The target is a toxin from Bacteroidota, possibly a single domain of it, with this sequence: MNFKLSKEAEKDAENIWLYTHENWSIEQAERYLNLIFDEIDYLCLKPKSGFEFGNMRDGYWRSKVKSHYIYYKINLKENELEIIRILHEMMHVENQLGRS

The starting design is an 88-residue minibinder with this sequence: GISPLALLMYRRLSPRQKEALERLLAKHGYTIDEFLDAVDSEEGREAFVARLSPEEREVFERAQRRGSSRSMSAFNVLLAAVRVALAQ

Folding the sequences together gives this model.
């Protein structure tokens, strides 16, 4: 299947690139983003290789690449992988535990 | 400017895809650098689509409508342009 990025996921990827470039190098930023897109390509071949999470009725999935989770939905009707967000694992864990 | 994400996606293209894309772009008066700069804005994306032939636009719009009706992000325009180029 093909994939698309939401506007938010596109911004997430840009921010990951900027952060990695500023703190390491352009080569590391490219390498890290390539790992993320390699996983997205794999998910397009095997969309159920990730993990369903949260409310199963909503159809949200995630897959981990290094320190980030790729959050996605599988649109079987349109044969499309919808990339919703690409978030650092610490932010997700903090949000899940942030009850106060 | 040139989006780092669009540039990365261009670099992920196969040599065949790159060649096809560059031929399509040259046909419509773009170098790859001009195209990558243009798609960074909504105006530039719309200008690119406006230059496509009717046949090319049909392929482009079909690629844009998969799962989403009107995605015009820089990333999605690049991918749709590759689909148009390979249909040539």
């Amino acid at each position: 299947m093909n994939f698309k990025l939401s506007k938010e996921a596109e911004k997430d990827a840009e921010n990951i690139w900027l952060y990695t470039h500023e703190n390491w190098s352009i080569e590391q930023a490219e390498r890290y983003l390539n790992l993320i897109f390699d996983e997205i390509d794999y998910l397009c071949l095997k969309p159920k290789s990730g993990f369903e999470f949260g409310n199963m009725r909503d159809g949200y999935w995630r897959s981990k690449v290094k320190s980030h989770y790729i959050y996605y939905k599988i649109n079987l009707k349109e044969n499309e992988l919808e990339i919703i967000r690409i978030l650092h694992e610490m932010m997700h864990v903090e949000n899940q535990l942030g009850r106060s | 400017g040139i989006s780092p994400l669009a540039l990365l996606m261009y670099r992920r293209l196969s040599p065949r895809q790159k060649e096809a894309l560059e031929r399509l772009l040259a046909k419509h008066g773009y170098t790859i650098d001009e195209f990558l700069d243009a798609v960074d804005s909504e105006e530039g994306r719309e200008a690119f689509v406006a230059r496509l032939s009717p046949e090319e636009r049909e392929v482009f719009e079909r690629a844009q409508r998969r799962g989403s009706s009107r995605s015009m992000s820089a990333f999605n325009v690049l991918l749709a342009a590759v689909r148009v180029a390979l249909a040539q």

The site is a largely helical face of the target, where hydrophobic A13, W17, L33 and F37 lie among acidic E10, E14, E30, D38 and D41. The binder meets it mainly with helix 1, joined by loop residue S73 and by F75 of helix 6. Every structure and every effect on binding described here comes from computation, not experiment.

What's the binding verdict on editing the binder from R to K at position 11 and R to M at position 12?

Prediction: Unfavorable, with much weaker binding than the starting design. In helix 1, R11 forms a salt bridge with target E30, while R12 pairs with target D38 and D41, hydrogen-bonds to N34 and lies against F37. The edited binder cannot be placed reliably on the target. Lysine is shorter than arginine and methionine is uncharged, so either edit could be responsible. Neither is kept.

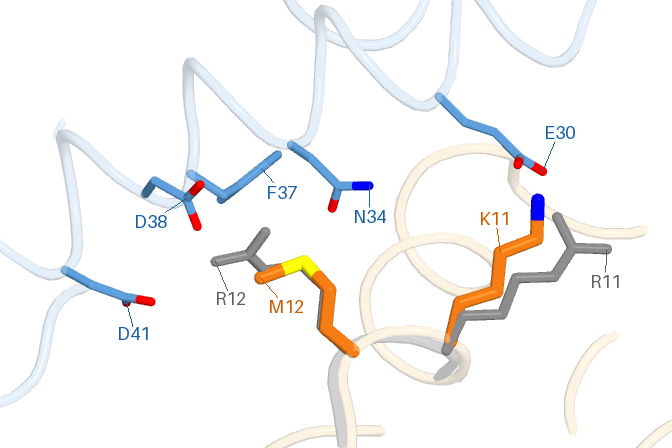
R to K at position 11 and R to M at position 12, with old side chains gray, new ones orange, and target E30, N34, F37, D38 and D41 blue. Dashes in these pictures mark polar contacts in a single prediction; some don't hold up in repeat predictions, and the text doesn't count them.

Is the design with L to P at position 8 and S to F at position 71 going to bind the target worse?

Prediction: Yes, far worse. Binder L8 rests against target E30, L33 and F37, whereas loop residue S71 has no lasting contact. After the edits, no convincing bound arrangement emerges. Proline plausibly distorts helix 1 as well as removing leucine's packing, although the phenylalanine may contribute. The starting design stays.

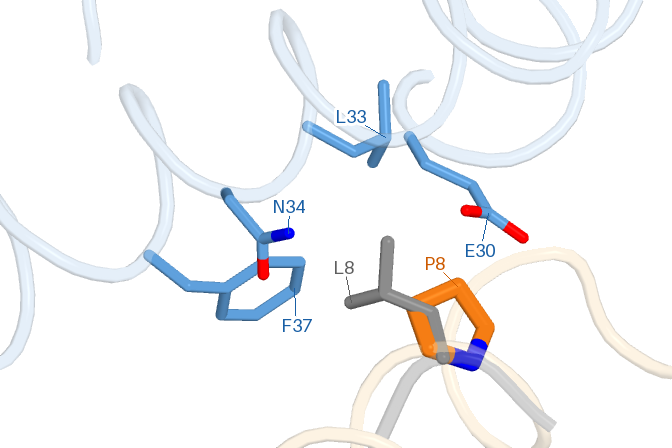
L to P at position 8, with target E30, L33, N34 and F37.

True or false: R to K at position 11 with R to L at position 12 strengthens binding to the target.

Prediction: False; binding gets much weaker. The original arginines reach target E30, D38 and D41, and without them the binder's placement is uncertain. Leucine could in principle cover target F37, but it cannot form salt bridges. Its effect is not separated from that of the lysine, and both edits are dropped.

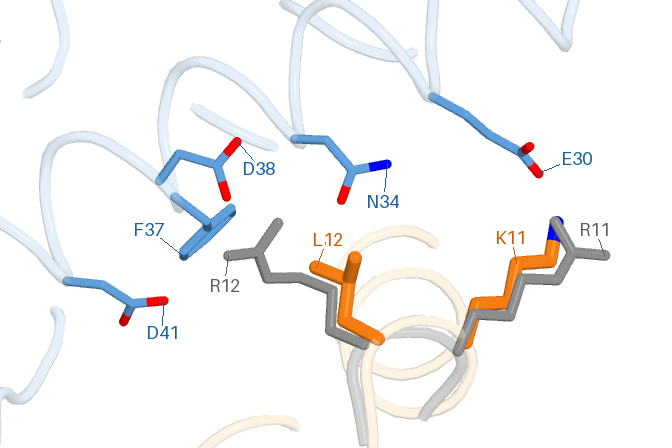
R to K at position 11 and R to L at position 12, with target E30, N34, F37, D38 and D41.

What happens to binding with L to E at position 8?

Prediction: It likely falls sharply. The leucine's fit against target E30, L33 and F37 gives way to a complex too uncertain to read. Glutamate would bring a negative charge against hydrophobic side chains and close to another acid, which probably explains the loss. L8 is retained.

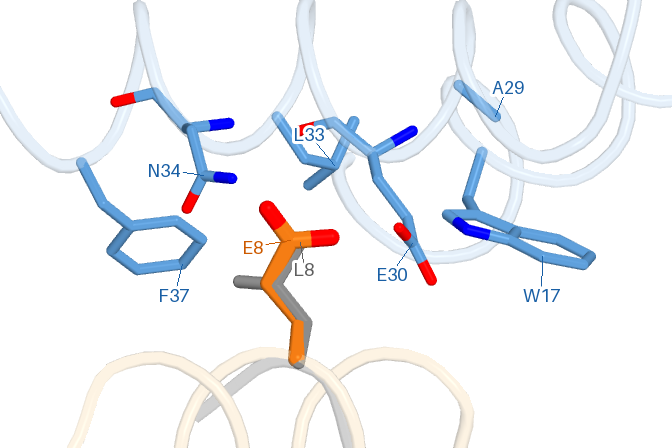
L to E at position 8, with target W17, E30, L33 and F37.

Could L to H at position 5 weaken the interaction with the target?

Prediction: Yes, it likely weakens it greatly. Binder L5, in helix 1, nestles among target E10, A13, E14 and F37. With histidine there, the binder has no well-defined position. A flat, polar ring seems a poor substitute for a branched hydrocarbon in this space, and the edit is set aside.

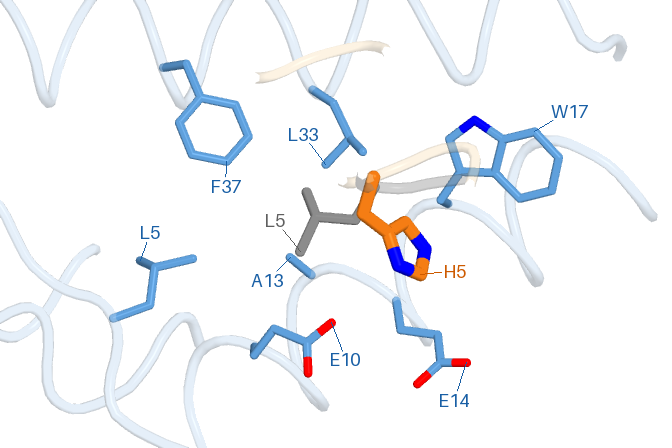
L to H at binder position 5, with target E10, A13, E14 and F37.

Could you advise me whether S to G at position 73 weakens or strengthens this binder's grip?

Prediction: It strengthens it. The loop serine hydrogen-bonds to target E10, which glycine only grazes. However, the backbone of binder F75 now bonds to E10, and binder N76 bonds to the backbone of target L5, while binder L5 loses contact with target E14. The small, flexible glycine may let neighboring helix 6 settle more closely. This becomes the best design so far.

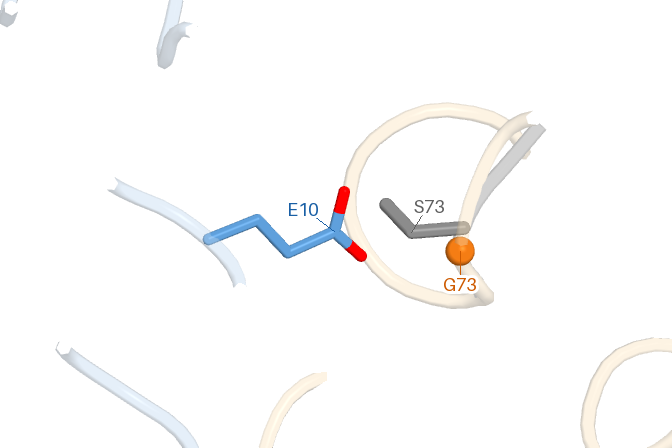
S to G at position 73, with target E10.

With G73 in place, what's the binding verdict on R to M at position 12?

Prediction: Unfavorable, with much weaker binding. In the best design so far, R12 bridges to target D38 and D41, hydrogen-bonds to N34 and the backbone of F37, and leans on F37 as well. The methionine design yields no dependable complex. Since R11 is untouched, this edit alone is enough for a large loss, suggesting that a long side chain needs arginine's charged tip here. R12 stays.

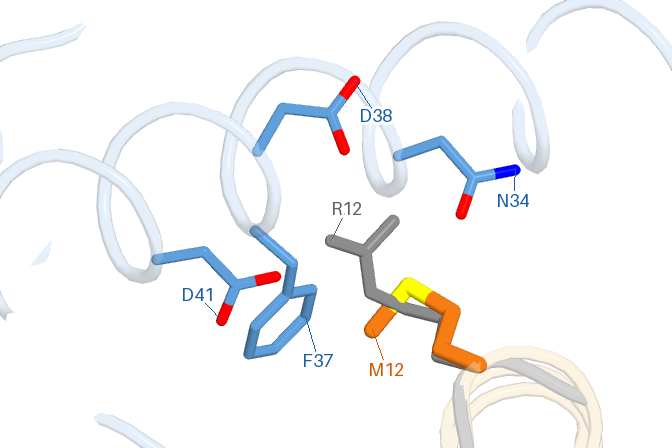
R to M at position 12, with target N34, F37, D38 and D41.

Is the design with R to Y at position 12 going to bind the target worse?

Prediction: Yes, far worse. Where arginine ties together target N34, F37, D38 and D41, tyrosine leaves the binder without a clear docking position. It offers a ring for packing and a hydroxyl for hydrogen bonding, but these apparently cannot replace a positive charge beside the aspartates. The edit is not kept.

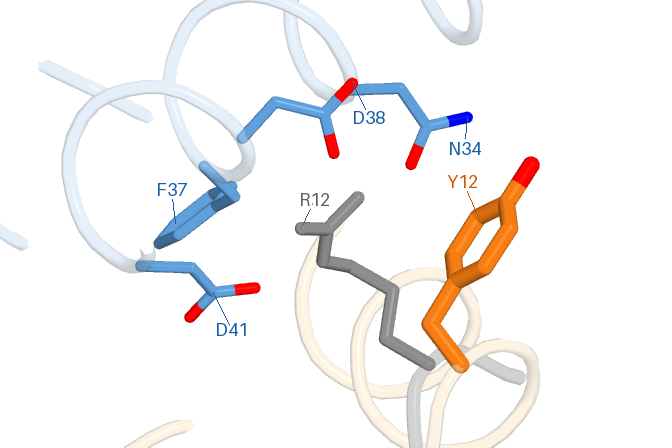
R to Y at position 12, with target N34, F37, D38 and D41.

True or false: R to I at position 12 strengthens binding to the target.

Prediction: False; binding gets much weaker. No trustworthy contacts can be assigned to the isoleucine. Short and nonpolar, it has no means of reproducing arginine's bonds to target N34, D38 and D41. Lost charge is a likely cause common to all the replacements at this position, and R12 again remains.

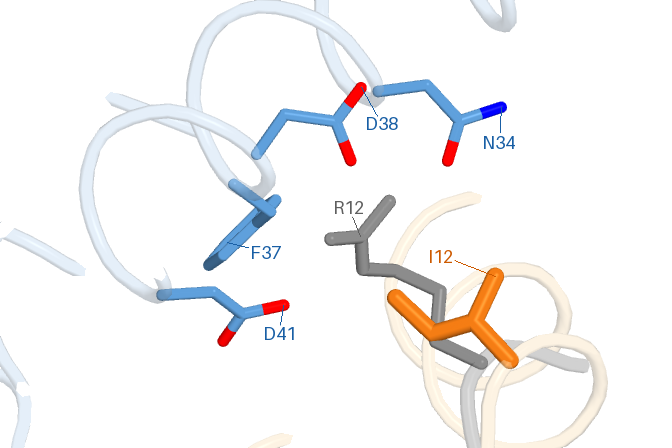
R to I at position 12, with target N34, F37, D38 and D41.

What happens to binding with R to Q at position 66 and G to H at position 73?

Prediction: It likely drops a long way. Both are loop positions. R66 lies against target K4, whereas Q66 bonds to it through the binder backbone, and H73 presses on target E10, which glycine hardly reaches. Meanwhile helix 6 loses hydrogen bonds, from the F75 backbone to target E10 and from N76 and R83 to the backbones of target L5 and F3. Bulk at position 73 may displace that helix, though the edits are not tested separately. Both are discarded.

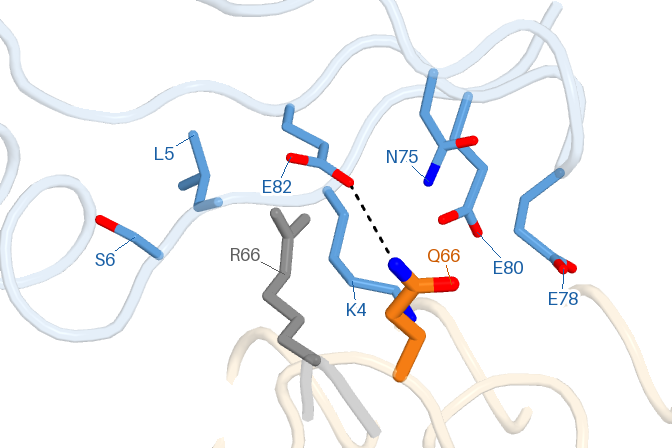
R to Q at position 66, with target K4, L5, S6, E78, E80 and E82.

Could R to W at position 65 with A to P at position 74 weaken the interaction with the target?

Prediction: Unlikely; they should strengthen it. Loop residue R65 only brushes target K4, but tryptophan spreads across target K4, L5, S6, E82, I83 and I84, a patch made mostly of strands. At the start of helix 6, A74's backbone hydrogen bond to target E10 becomes a faint touch with proline. Binder L5 also gains contact with target E14 and L33, and binder R62 pairs with target E78.

The broad tryptophan ring is an appealing explanation, but proline can steady the first turn of a helix, so neither edit earns sole credit. Both join G73 in the best design so far.

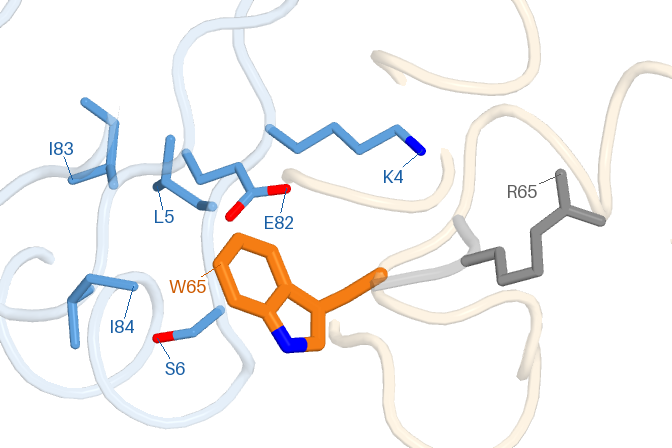
R to W at position 65, with target K4, L5, S6, E82, I83 and I84.

Could you tell me whether P to L at position 4 weakens or strengthens the binder's grip?

Prediction: It weakens it. Proline and leucine both sit against target W17, so the local contact does not explain the difference. Elsewhere, binder L8 parts from target E30, binder N76 stops packing against target E10, and binder R62 loses its salt bridge to target E78. Proline's rigidity early in helix 1 may help align the binder. P4 is retained.

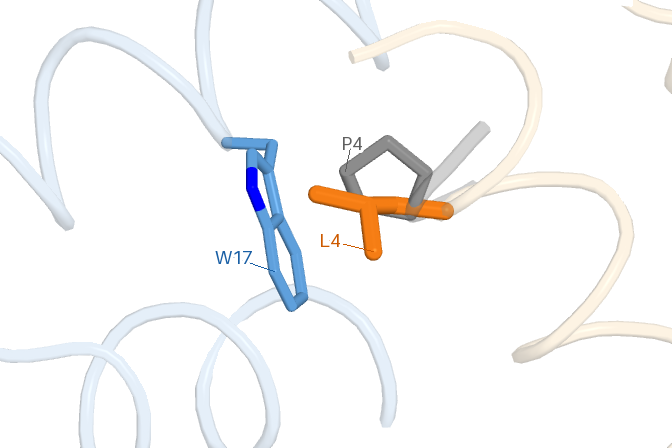
P to L at position 4, with target W17.

What's the binding verdict on F to V at position 75?

Prediction: Favorable, with stronger binding. In helix 6, F75 touches target F3, L5, E10 and F37, while valine keeps only the packing and backbone hydrogen bond with E10. Binder M9 now settles against target F37 and binder R83 against target K4, although binder N76 loses its packing with E10. The smaller side chain may allow the surrounding interface to fit better, despite touching less of the target itself. V75 is carried into the best design so far.

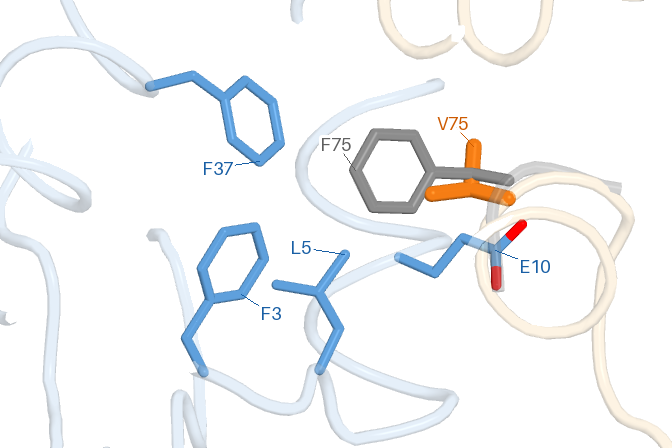
F to V at position 75, with target F3, L5, E10 and F37.

Is the design with R to K at position 62 going to bind the target worse?

Prediction: No, about equally. This helix 5 residue hydrogen-bonds to target K4 through its own backbone, both before and after the edit. Lysine preserves the charge and suits a helix, which probably accounts for the tolerance. With no clear gain, R62 stays.

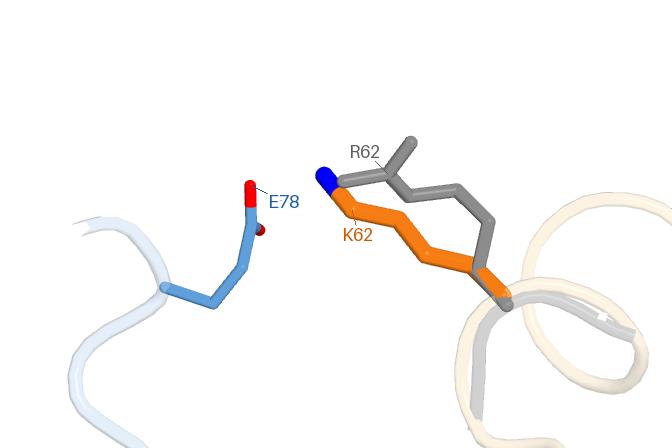
R to K at position 62, with target E78.

True or false: L to R at position 5 with L to F at position 79 strengthens binding to the target.

Prediction: False; binding gets much weaker. Binder L5 fits against target A13, E14 and L33, and L79 in helix 6 meets target F3. The edited design finds no reliable seat. Despite the nearby acids, arginine may be too large and polar for position 5, in keeping with the histidine result, but crowding by F79 could also matter. Neither edit is kept.

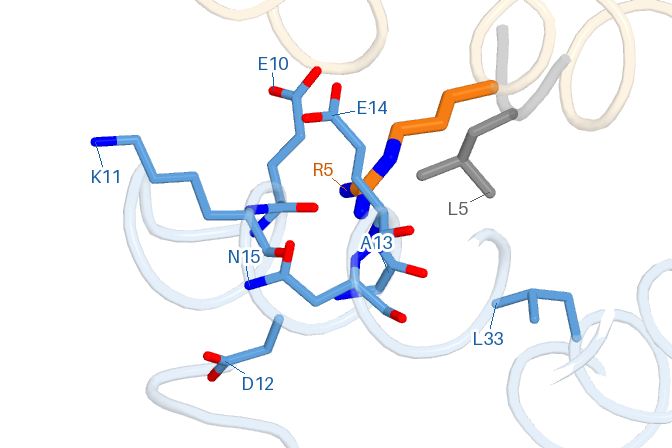
L to R at binder position 5, with target E10, A13, E14 and L33.

What happens to binding with R to P at position 62?

Prediction: It likely goes down. The backbone hydrogen bond to target K4 disappears, and proline makes no persistent contact. Binder Q64 also loses its backbone bond to K4, and W65 slips off target L5 and S6. New packing of binder L8, Q64 and W65 against target F37, E78 and E80, respectively, does not compensate. Since lysine is tolerated, proline probably acts by reshaping helix 5 and the following loop. The edit is dropped.

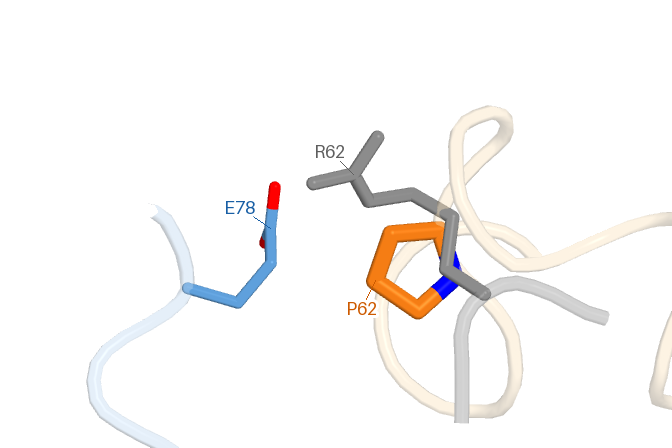
R to P at position 62, with target E78.

Could R to Q at position 83 weaken the interaction with the target?

Prediction: Unlikely; it should stay similar. R83 in helix 6 forms a salt bridge with target E80 and bonds to the backbone of target F3, but it also lies against the positively charged target K4. Glutamine merely skims target N2. Lost attraction and relieved repulsion may roughly cancel, and R83 remains.

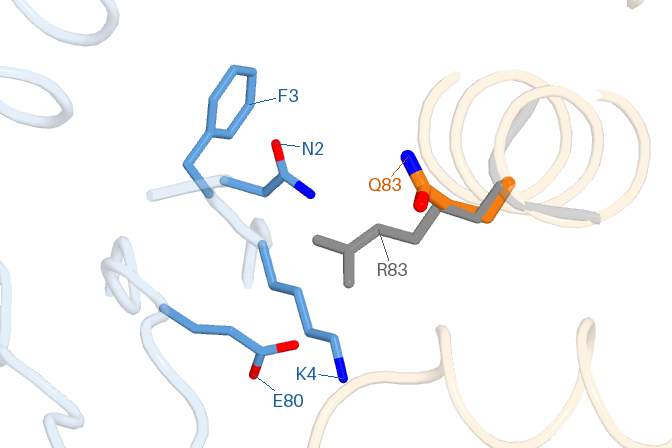
R to Q at position 83, with target N2, F3, K4 and E80.

The best design overall combines S to G at position 73, R to W at position 65, A to P at position 74 and F to V at position 75. It has a confidently modelled interface and is predicted to bind far better than the starting design. Its sequence is: GISPLALLMYRRLSPRQKEALERLLAKHGYTIDEFLDAVDSEEGREAFVARLSPEEREVFERAQWRGSSRSMGPVNVLLAAVRVALAQ

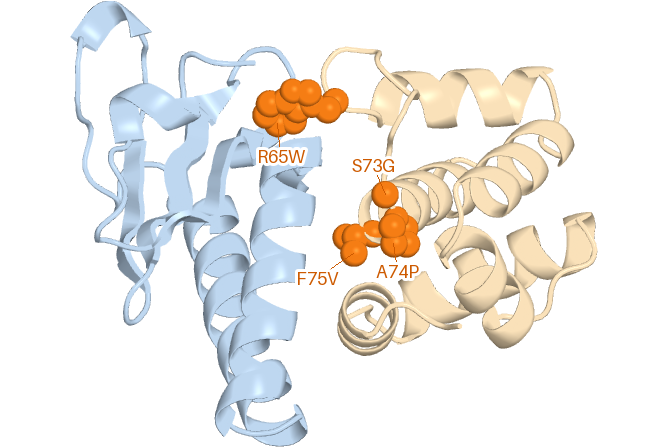
The final complex, with the target pale blue, the binder pale orange and side chains that differ from the start as orange spheres.

What does this target want from a binder?

The predictions favor a helix 1 that matches both the hydrophobic patch and the acids around it. That means proline at position 4 against target W17, leucines at positions 5 and 8, and arginine at position 12 to reach target N34, F37, D38 and D41. Binder M9 on target F37 and binder R11 beside target E30 complete this face, though neither is edited alone.

Toward the target's strands and E10, the predictions favor tryptophan at position 65 together with proline at 74, glycine at 73 and a compact valine at 75. These accompany hydrogen bonds from the backbones of binder R62 and Q64 to target K4, and from binder N76 to target L5 and E10. Position 62 accepts lysine and position 83 accepts glutamine.

The predictions argue against uncharged replacements at position 12, polar or charged side chains at 5 and 8, leucine at 4, proline at 62 and, less certainly, bulk at 73.